Mutating an antibody Fv against a glycerol dehydratase reactivase small subunit

The starting design is an antibody Fv that sits across loops, strands and helices of its target, an Enterobacterales protein of the glycerol dehydratase reactivase beta/small subunit family. Nothing here is measured: every structure and every effect on binding is a model's prediction.

Starting design: VH: QVQLVQSGAEVKKPGSSVKVSCKASGGSFSDDIIHWVRQAPGQGLEYLGYIIPLIGLKNYNEKFKGRVTITADKSTSTAYMELSSLRSEDTAVYYCARDLLSSSSRGMAYWGQGTMVTVSS VL: DVVMTQSPLSLPVTLGQPASISCRSSQSLVDFRGNSKLYWFQQRPGQSPRRLIYKASNRASGVPDRFSGSGSGTDFTLKISRVEAEDVGVYYCMQDDDLLPTFGQGTKLEIK

Target: MQNLGIPKPPAVHLFYDEKIVSNDIIFQICMGLEEQGVPCQTSLQNTGESALQLGQRAARSSALRVGLGVSALGEAVLTHAQLPIDQALRSCAPESSLRKLRNIGANAGQLVKVIPFSEAT

Folding the sequences together gives this model.
């Protein structure tokens, strides 16, 4: 990937397992962030880490200090770099609905904007 | 030792607002989760919302969105809950309750003494 | 929203006898670590709630051993092995999944 001298905007980072059961999970989460007007940077991971571990690493790598992690089985976790490494703020179980997955992406954007979370109903 | 001390009882007219304070002592306030819960006379516990002062995150029960505002002042270790457009059914004891992010036992471990808010014409 | 349903809502008990309160959630409360995010509170007359049980089965500090919690997933029970006079009050279960707690309706325990 070439650097064109244009700085990348700060983004929420999303780390996900290369063996993810469905890329639709990533797409829905990213659409939730897009609805909030907050950039997302995805990164493929081959470490076998849990969603929480991926989310914490993602948050700590993000200039916005907000991270999402998605495990191979499709568990998703939202967290913040300043929280304890074992603390999730929101999570989606494997096989969560598309609406719930889109909502955790929206929650990531809301966390960046310091506004209350929406709920998937 | 962890303590939560709330502001005193209030009598309010319908349509006005009330702001209840909750001063935390013992432990680190910024790492807390401060919850707000109310109880109408003879009724059960009803959740209002929370704030995590460390990251400024606040979330509300959907029933109260638009009327409740939760804030914190880290310099005084004090959280606030403001309820606007008061009605007679808002007559209740308002509690703050505290969790520590670093604790594995979380679940509203410590409670304030309660603040009676009476809304009458 | 996760709905918490308690039964019974009123529980008259003879002093010295056991008591049992049921709590059921509308969805599983098991988190990604295998803990059930279910909590029990006691509210004595005129007092603030006091946490009795955290994560379904763990007694909070200072809670007498006659109180015990059990269950996992969606069905939970609070038991008092021998009811004492100071146990009079209202008992609430609470779930805390995704940091938006909801409470059961409460169970009023009274001595017959």
């Amino acid at each position: 990937m070439q650097n064109l001298g244009i700085p990348k905007p700060p983004a929420v980072h999303l780390f996900y397992d290369e063996k993810i059961v469905s890329n639709d999970i990533i797409f829905q989460i990213c659409m939730g962030l897009e609805e909030q007007g907050v950039p997302c940077q995805t990164s493929l991971q081959n470490t076998g880490e849990s969603a929480l571990q991926l989310g914490q690493r993602a948050a700590r790598s993000s200039a916005l200090r907000v991270g999402l992690g998605v495990s191979a089985l499709g568990e998703a976790v939202l967290t913040h770099a300043q929280l304890p490494i074992d603390q999730a703020l929101r999570s989606c179980a494997p096989e969560s609905s598309l609406r719930k997955l889109r909502n955790i992406g929206a929650n990531a954007g809301q966390l960046v904007k310091v506004i209350p979370f929406s709920e998937a109903t | 030792q962890v303590q939560l001390v709330q502001s005193g009882a209030e009598v309010k007219k319908p349509g006005s607002s009330v702001k209840v304070s909750c001063k935390a002592s013992g432990g680190s306030f910024s790492d807390d989760i401060i919850h707000w819960v109310r109880q109408a006379p003879g009724q059960g516990l009803e959740y209002l919302g929370y704030i995590i002062p460390l990251i400024g995150l606040k979330n509300y029960n959907e029933k109260f969105k638009g009327r409740v505002t939760i804030t914190a002042d880290k310099s005084t270790s004090t959280a606030y809950m403001e309820l606007s457009s008061l009605r007679s059914e808002d007559t209740a004891v308002y509690y703050c309750a505290r969790d520590l992010l670093s604790s594995s036992s979380r679940g509203m471990a410590y409670w304030g003494q309660g603040t009676m808010v009476t809304v009458s014409s | 929203d996760v709905v918490m349903t308690q039964s019974p809502l009123s529980l008259p008990v003879t002093l010295g006898q056991p008591a049992s309160i049921s709590c059921r959630s509308s969805q599983s409360l098991v988190d990604f670590r295998g803990n059930s995010k279910l909590y029990w509170f006691q509210q004595r007359p005129g007092q603030s709630p006091r946490r009795l049980i955290y994560k379904a089965s763990n007694r909070a500090s200072g809670v007498p051993d006659r109180f015990s919690g059990s269950g996992s997933g969606t069905d939970f029970t609070l038991k008092i092995s021998r009811v004492e006079a100071e146990d009079v009050g209202v008992y609430y279960c609470m779930q805390d999944d995704d940091l938006l707690p909801t409470f059961g309706q409460g169970t009023k325990l009274e001595i017959k």

Numbering is sequential along each chain. In CDR-H2, heavy-chain Leu54 rests against target Gln82, Ile55 against target His80 and Leu83, and Leu57 against target Leu89, Leu111 and Phe117. Heavy-chain Asn59 and Lys65 hydrogen-bond to the backbone of that Phe117. In CDR-H3, Leu101 meets target Pro84 and Arg106 hydrogen-bonds to target Gln87. Light-chain Phe32 in CDR-L1 lies on target Leu52, while Asp98 in CDR-L3 hydrogen-bonds to target Arg90 and Ser91.

Each mutant is built on and compared with the baseline, the best design so far.

1. Q: If the heavy-chain L54S and K58W mutant were made, would it be expected to lose grip on the target? A: Yes, its predicted grip loosens greatly. The model cannot place this mutant reliably, so any explanation is inference. Serine may be too small to replace leucine against target Gln82, and tryptophan adds bulk where lysine only grazes target Pro116. Either mutation could be responsible.

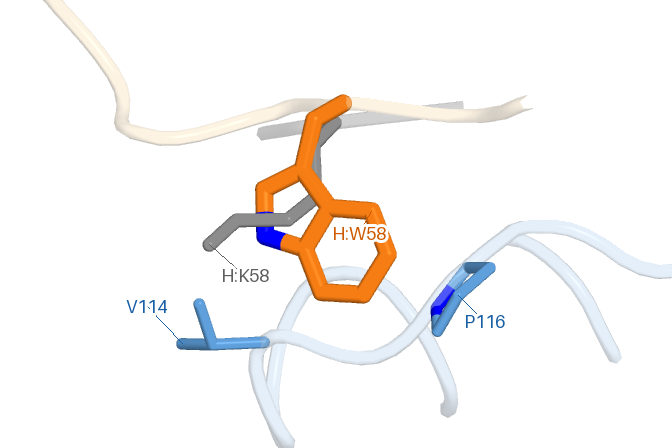
Heavy-chain K58W, with the old side chain in gray, the new one in orange, and target Val114 and Pro116 in blue. Only one of the repeated predictions is pictured each time, with dashes for its possible hydrogen bonds; the text goes by what most predictions agree on, which may be fewer bonds.

2. Q: How does predicted affinity change with heavy-chain I55W and light-chain D98W? A: Predicted affinity falls sharply, and no dependable binding arrangement emerges. One tryptophan may crowd the space that isoleucine fills beside target His80 and Leu83, while the other may disrupt the hydrogen bonds to target Ser91. Their effects cannot be separated.

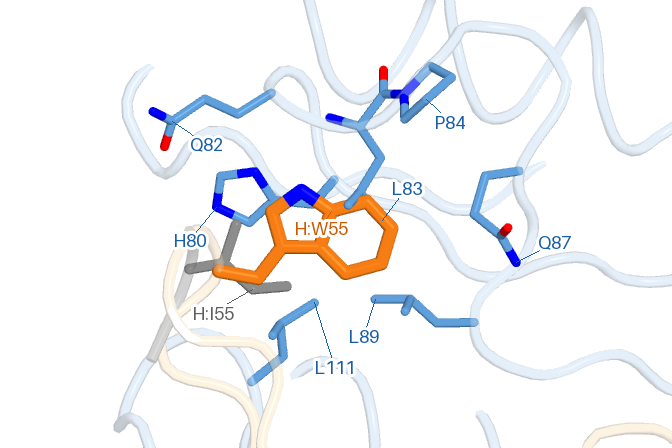
Heavy-chain I55W laid onto the earlier design's pose, near target His80, Gln82 and Leu83.

3. Q: Tighter or looser predicted binding after heavy-chain L54I and L57Y? A: Much looser, in the model. The mutant's placement is uncertain. Isoleucine branches nearer the backbone than leucine and may fit target Gln82 less well, while tyrosine may push a hydroxyl into the oily patch of target Leu89, Leu111 and Phe117.

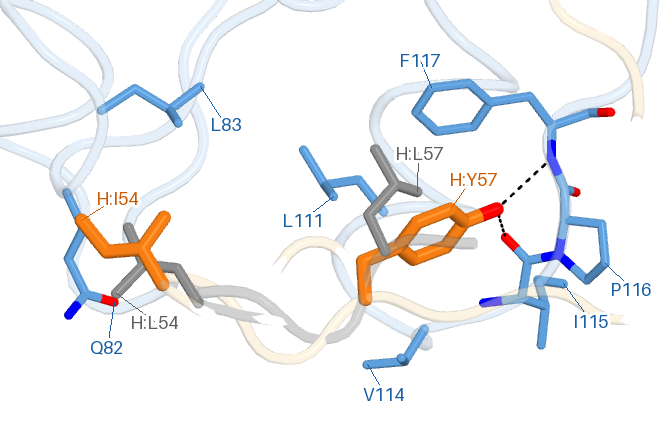
Heavy-chain L57Y and L54I with target Gln82, Leu83, Leu111 and Phe117.

4. Q: Would swapping the baseline for the heavy-chain Y50W and light-chain D98M mutant improve predicted binding? A: No, it is a large predicted setback. The original tyrosine only brushes target Arg90, and a bigger ring may not fit. Methionine cannot reproduce aspartate's side-chain hydrogen bonding near target Ser91. Without a trustworthy model of the complex, both explanations remain tentative.

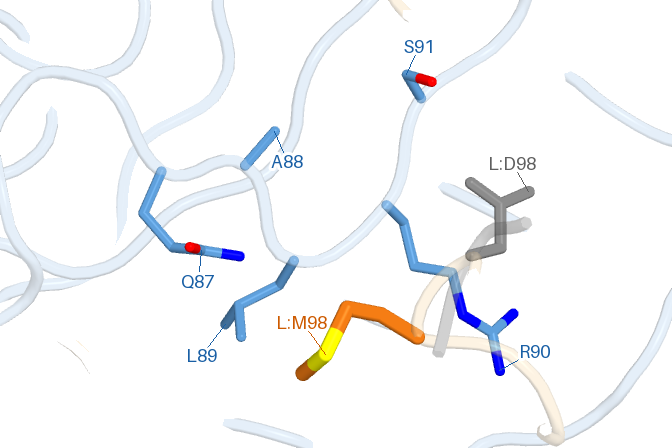
Light-chain D98M beside target Leu89, Arg90 and Ser91.

5. Q: Would a mutant with light-chain D98R alone be expected to lose grip? A: Yes, its modelled grip loosens severely, and its position on the target is unresolved. This time the loss belongs to one mutation. A short, negative residue that hydrogen-bonds to target Ser91 becomes a long, positive one, which plausibly overshoots that partner and repels target Arg90.

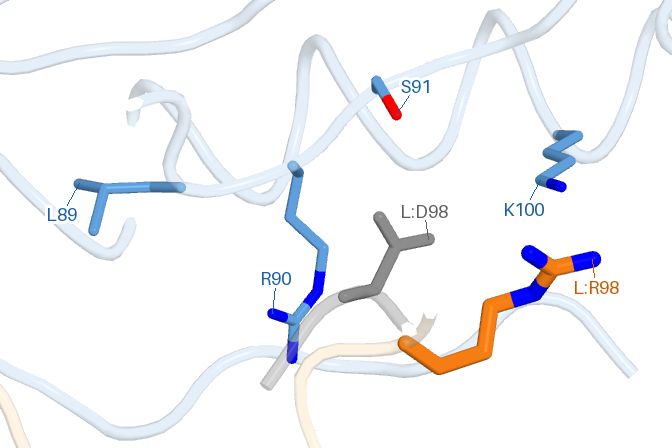
Light-chain D98R laid onto the earlier design's pose, with target Arg90, Ser91 and Lys100.

6. Q: What change in predicted affinity results from heavy-chain R106F? A: Predicted affinity drops steeply. Arginine hydrogen-bonds to target Gln87, which a phenyl ring has no polar group to do. Losing that bond is a likely contributor, although the complex is too uncertain to show where the ring goes.

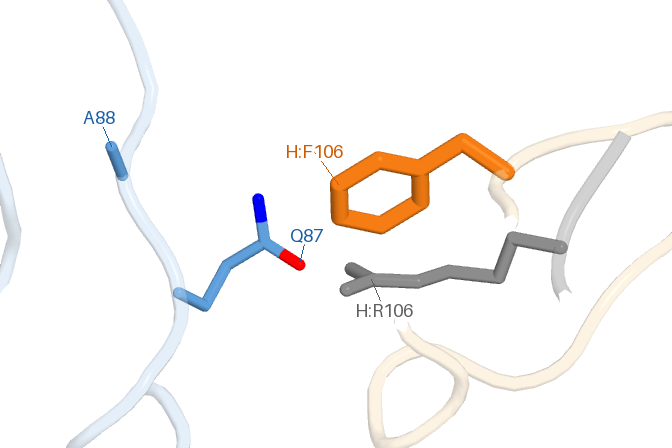
Heavy-chain R106F laid onto the earlier design's pose, beside target Gln87 and Ala88.

7. Q: Tighter or looser predicted binding after light-chain F32Q and D98Y? A: Far looser, by prediction, with no reliable fit to inspect. Glutamine removes the ring lying on target Leu52, and tyrosine puts a bulky ring where aspartate bonds to target Ser91. Either could unsettle the light chain's hold.

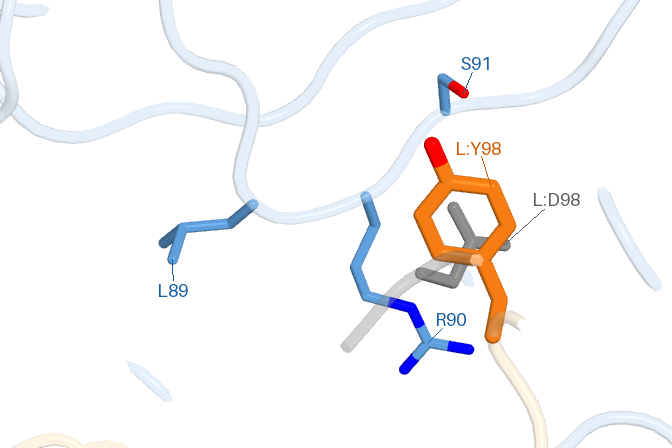
Light-chain D98Y with target Leu89, Arg90 and Ser91.

8. Q: Would swapping the baseline for the heavy-chain L57F and light-chain F32D mutant improve predicted binding? A: Yes, it is a predicted improvement, and both mutations enter the baseline. Heavy-chain Phe57 keeps the contacts with target Leu111 and Phe117, though not Leu89, and its nonpolar ring plausibly suits that patch. Light-chain Asp32 trades packing against target Leu52 for a hydrogen bond to target Ser50. Neither mutation can be credited alone.

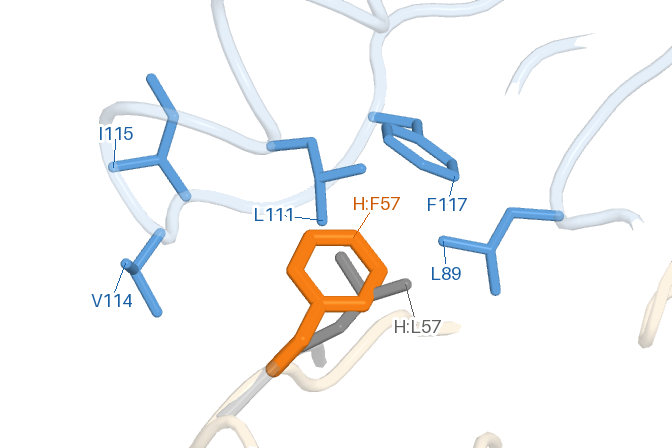
Heavy-chain L57F among target Leu89, Leu111 and Phe117.

9. Q: If the heavy-chain L54I mutant were made, would it be expected to lose grip? A: Yes, its predicted grip loosens greatly. Leucine nestles against target Gln82, whereas isoleucine scarcely reaches it. The two side chains have the same atoms, so shape seems to matter here. This mutation may also have contributed to the loss in mutant 3.

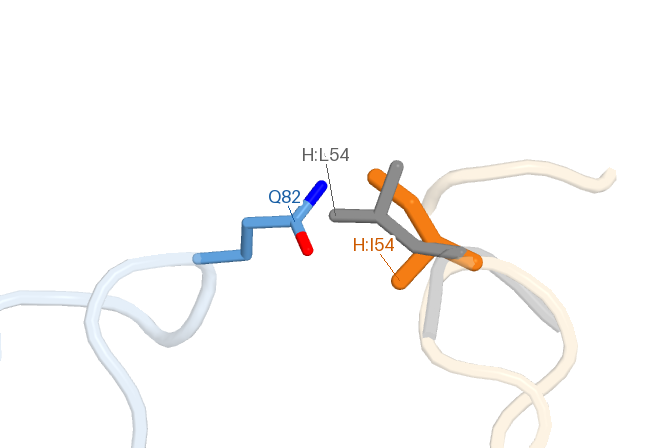
Heavy-chain L54I next to target Gln82.

10. Q: How does predicted affinity change with light-chain L100K? A: Predicted affinity rises, and the mutation joins the baseline. Leucine at this CDR-L3 position only skims target Arg90, but lysine forms a salt bridge with target Glu119. Light-chain Asp98 also gains packing against target Ser91. These gains apparently outweigh the cost of bringing a positive charge close to target Arg90.

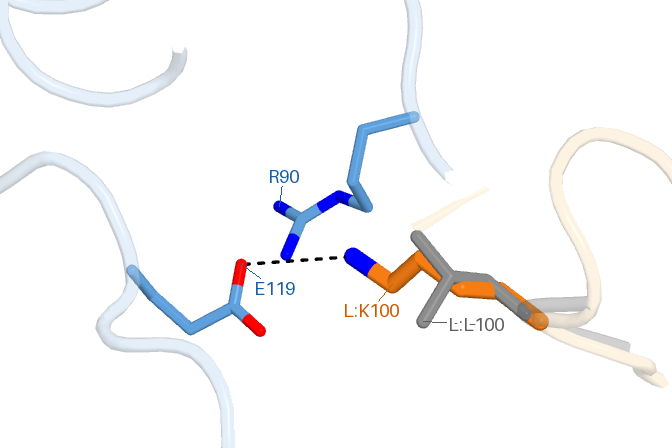
Light-chain L100K with target Arg90 and Glu119.

11. Q: Tighter or looser predicted binding after heavy-chain N59G? A: Much looser, as modelled. Asparagine both leans on target Phe117 and hydrogen-bonds to its backbone, while glycine makes no lasting contact. Heavy-chain Lys65 also loses its bond to that backbone, and heavy-chain Ile52 leaves target Leu83, suggesting a wider shift. One pairing of negative charges disappears (heavy-chain Glu62 with target Glu119), but another appears (light-chain Asp32 with target Glu75).

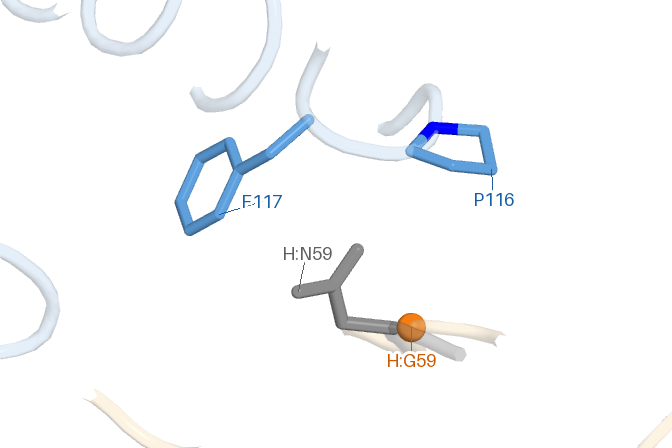
Heavy-chain N59G beside target Pro116 and Phe117.

12. Q: Would swapping the baseline for the heavy-chain K58T and R106I mutant improve predicted binding? A: No, it is a predicted setback. Threonine, like the lysine before it, hardly meets target Pro116. Isoleucine gives up arginine's hydrogen bond to target Gln87 and finds no stable replacement. That loss is consistent with mutant 6, although K58T may share the responsibility.

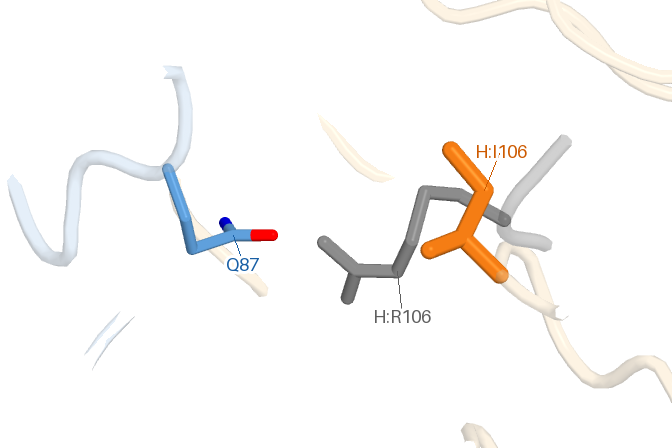
Heavy-chain R106I near target Gln87.

13. Q: Would a mutant with heavy-chain I55L and light-chain D98Q be expected to lose grip? A: Yes, its computed grip loosens greatly. Yet leucine still lies against target His80 and Gln82, as isoleucine does in the baseline, and glutamine retains the packing against target Arg90 and Ser91 and the hydrogen bonds to Ser91. Heavy-chain Glu62 even escapes the like charge of target Glu119. The contacts do not explain this result.

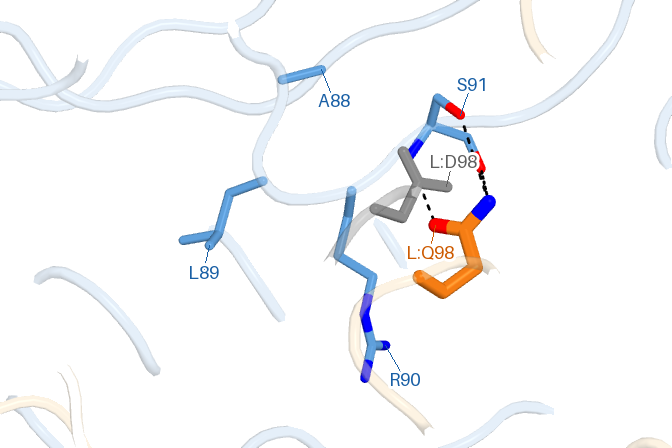
Light-chain D98Q with target Ala88, Leu89, Arg90 and Ser91.

14. Q: What change in predicted affinity results from heavy-chain Y50F and light-chain D98Y? A: Predicted affinity falls. Light-chain Tyr98 spreads over target Ala88, Arg90 and Ser91 but lacks aspartate's hydrogen bonds to Ser91. Heavy-chain Phe50 loses tyrosine's faint contact with target Leu89 and Phe117. Extra packing may be a poor trade for those bonds, though the missing heavy-chain hydroxyl could also matter.

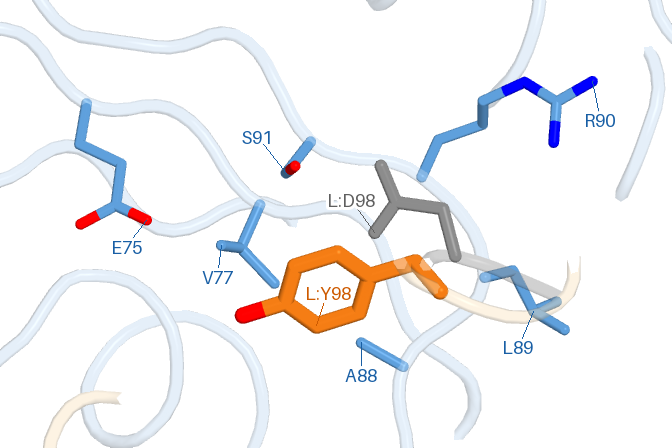
Light-chain D98Y near target Ala88, Arg90 and Ser91.

15. Q: Tighter or looser predicted binding after light-chain D32Q? A: Looser, in the model. Glutamine keeps the hydrogen bond to target Ser50 and adds contact with target Leu52, so the contacts offer no clear reason for the decline. Aspartate's charge or its shorter, less flexible side chain may suit the site better.

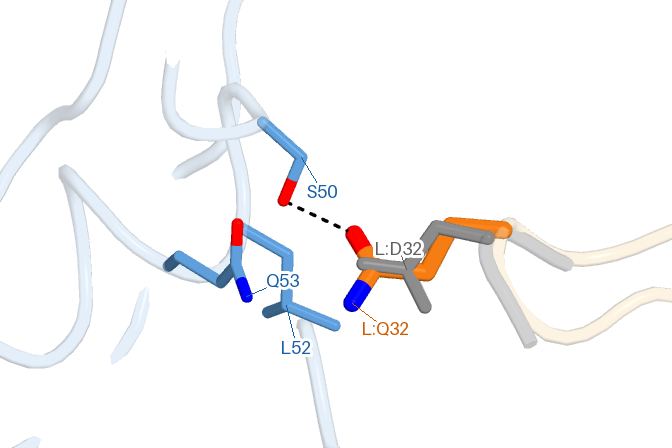
Light-chain D32Q with target Ser50, Leu52 and Gln53.

16. Q: Would swapping the baseline for the light-chain D32G and L99Q mutant improve predicted binding? A: No, it is a large predicted setback. Glycine forfeits the hydrogen bond to target Ser50 and merely grazes target Glu75. Glutamine replaces leucine's packing against target Gln87 with glancing contacts along Gln87, Ala88 and Leu89. Heavy-chain Ile52 also parts from target Leu83, so several losses probably add up.

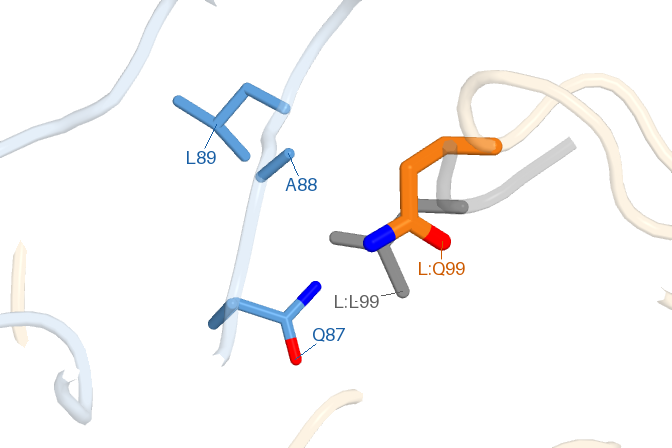
Light-chain L99Q beside target Gln87, Ala88 and Leu89.

The best design overall is mutant 10, which carries heavy-chain L57F and light-chain F32D and L100K. Its predicted binding is far better than that of the starting design, and its interface is modelled with confidence.

Final design: VH: QVQLVQSGAEVKKPGSSVKVSCKASGGSFSDDIIHWVRQAPGQGLEYLGYIIPLIGFKNYNEKFKGRVTITADKSTSTAYMELSSLRSEDTAVYYCARDLLSSSSRGMAYWGQGTMVTVSS VL: DVVMTQSPLSLPVTLGQPASISCRSSQSLVDDRGNSKLYWFQQRPGQSPRRLIYKASNRASGVPDRFSGSGSGTDFTLKISRVEAEDVGVYYCMQDDDLKPTFGQGTKLEIK

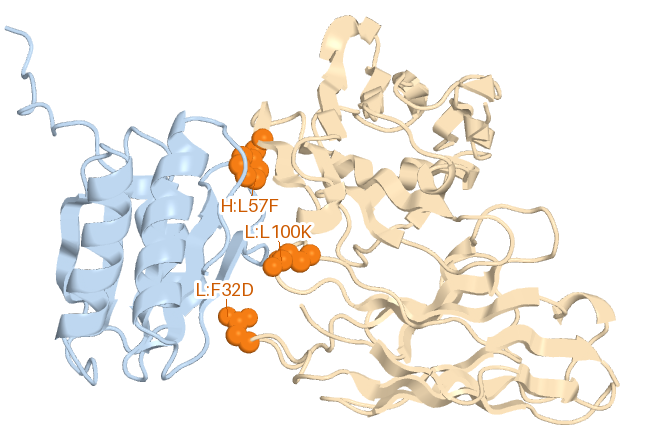
The whole final complex, with the target in pale blue, the binder in pale orange and the side chains that differ from the start as orange spheres.

What does this target want from a binder? On the heavy chain, the predictions favor nonpolar side chains of the proper shape in CDR-H2: Leu54 against target Gln82, Ile55 against target His80 and Gln82, and Phe57 against target Leu111 and Phe117. They also favor hydrogen bonding from heavy-chain Asn59 to the backbone of target Phe117, and from heavy-chain Arg106 to target Gln87.

On the light chain, they favor short, acidic Asp32 and Asp98 for bonding to target Ser50 and Ser91, nonpolar Leu99 against target Gln87, and positive Lys100 for target Glu119. The gain from heavy-chain Phe57 and light-chain Asp32 over the starting residues is seen only jointly, and support for heavy-chain Ile55 and light-chain Leu99 likewise comes from paired mutations.

The predictions disfavor glycine at heavy-chain position 59, nonpolar replacements for heavy-chain Arg106, and arginine at light-chain position 98, where every other replacement tried also belongs to a poorer double mutant. Even modest changes, such as heavy-chain L54I or light-chain D32Q, can cost predicted affinity.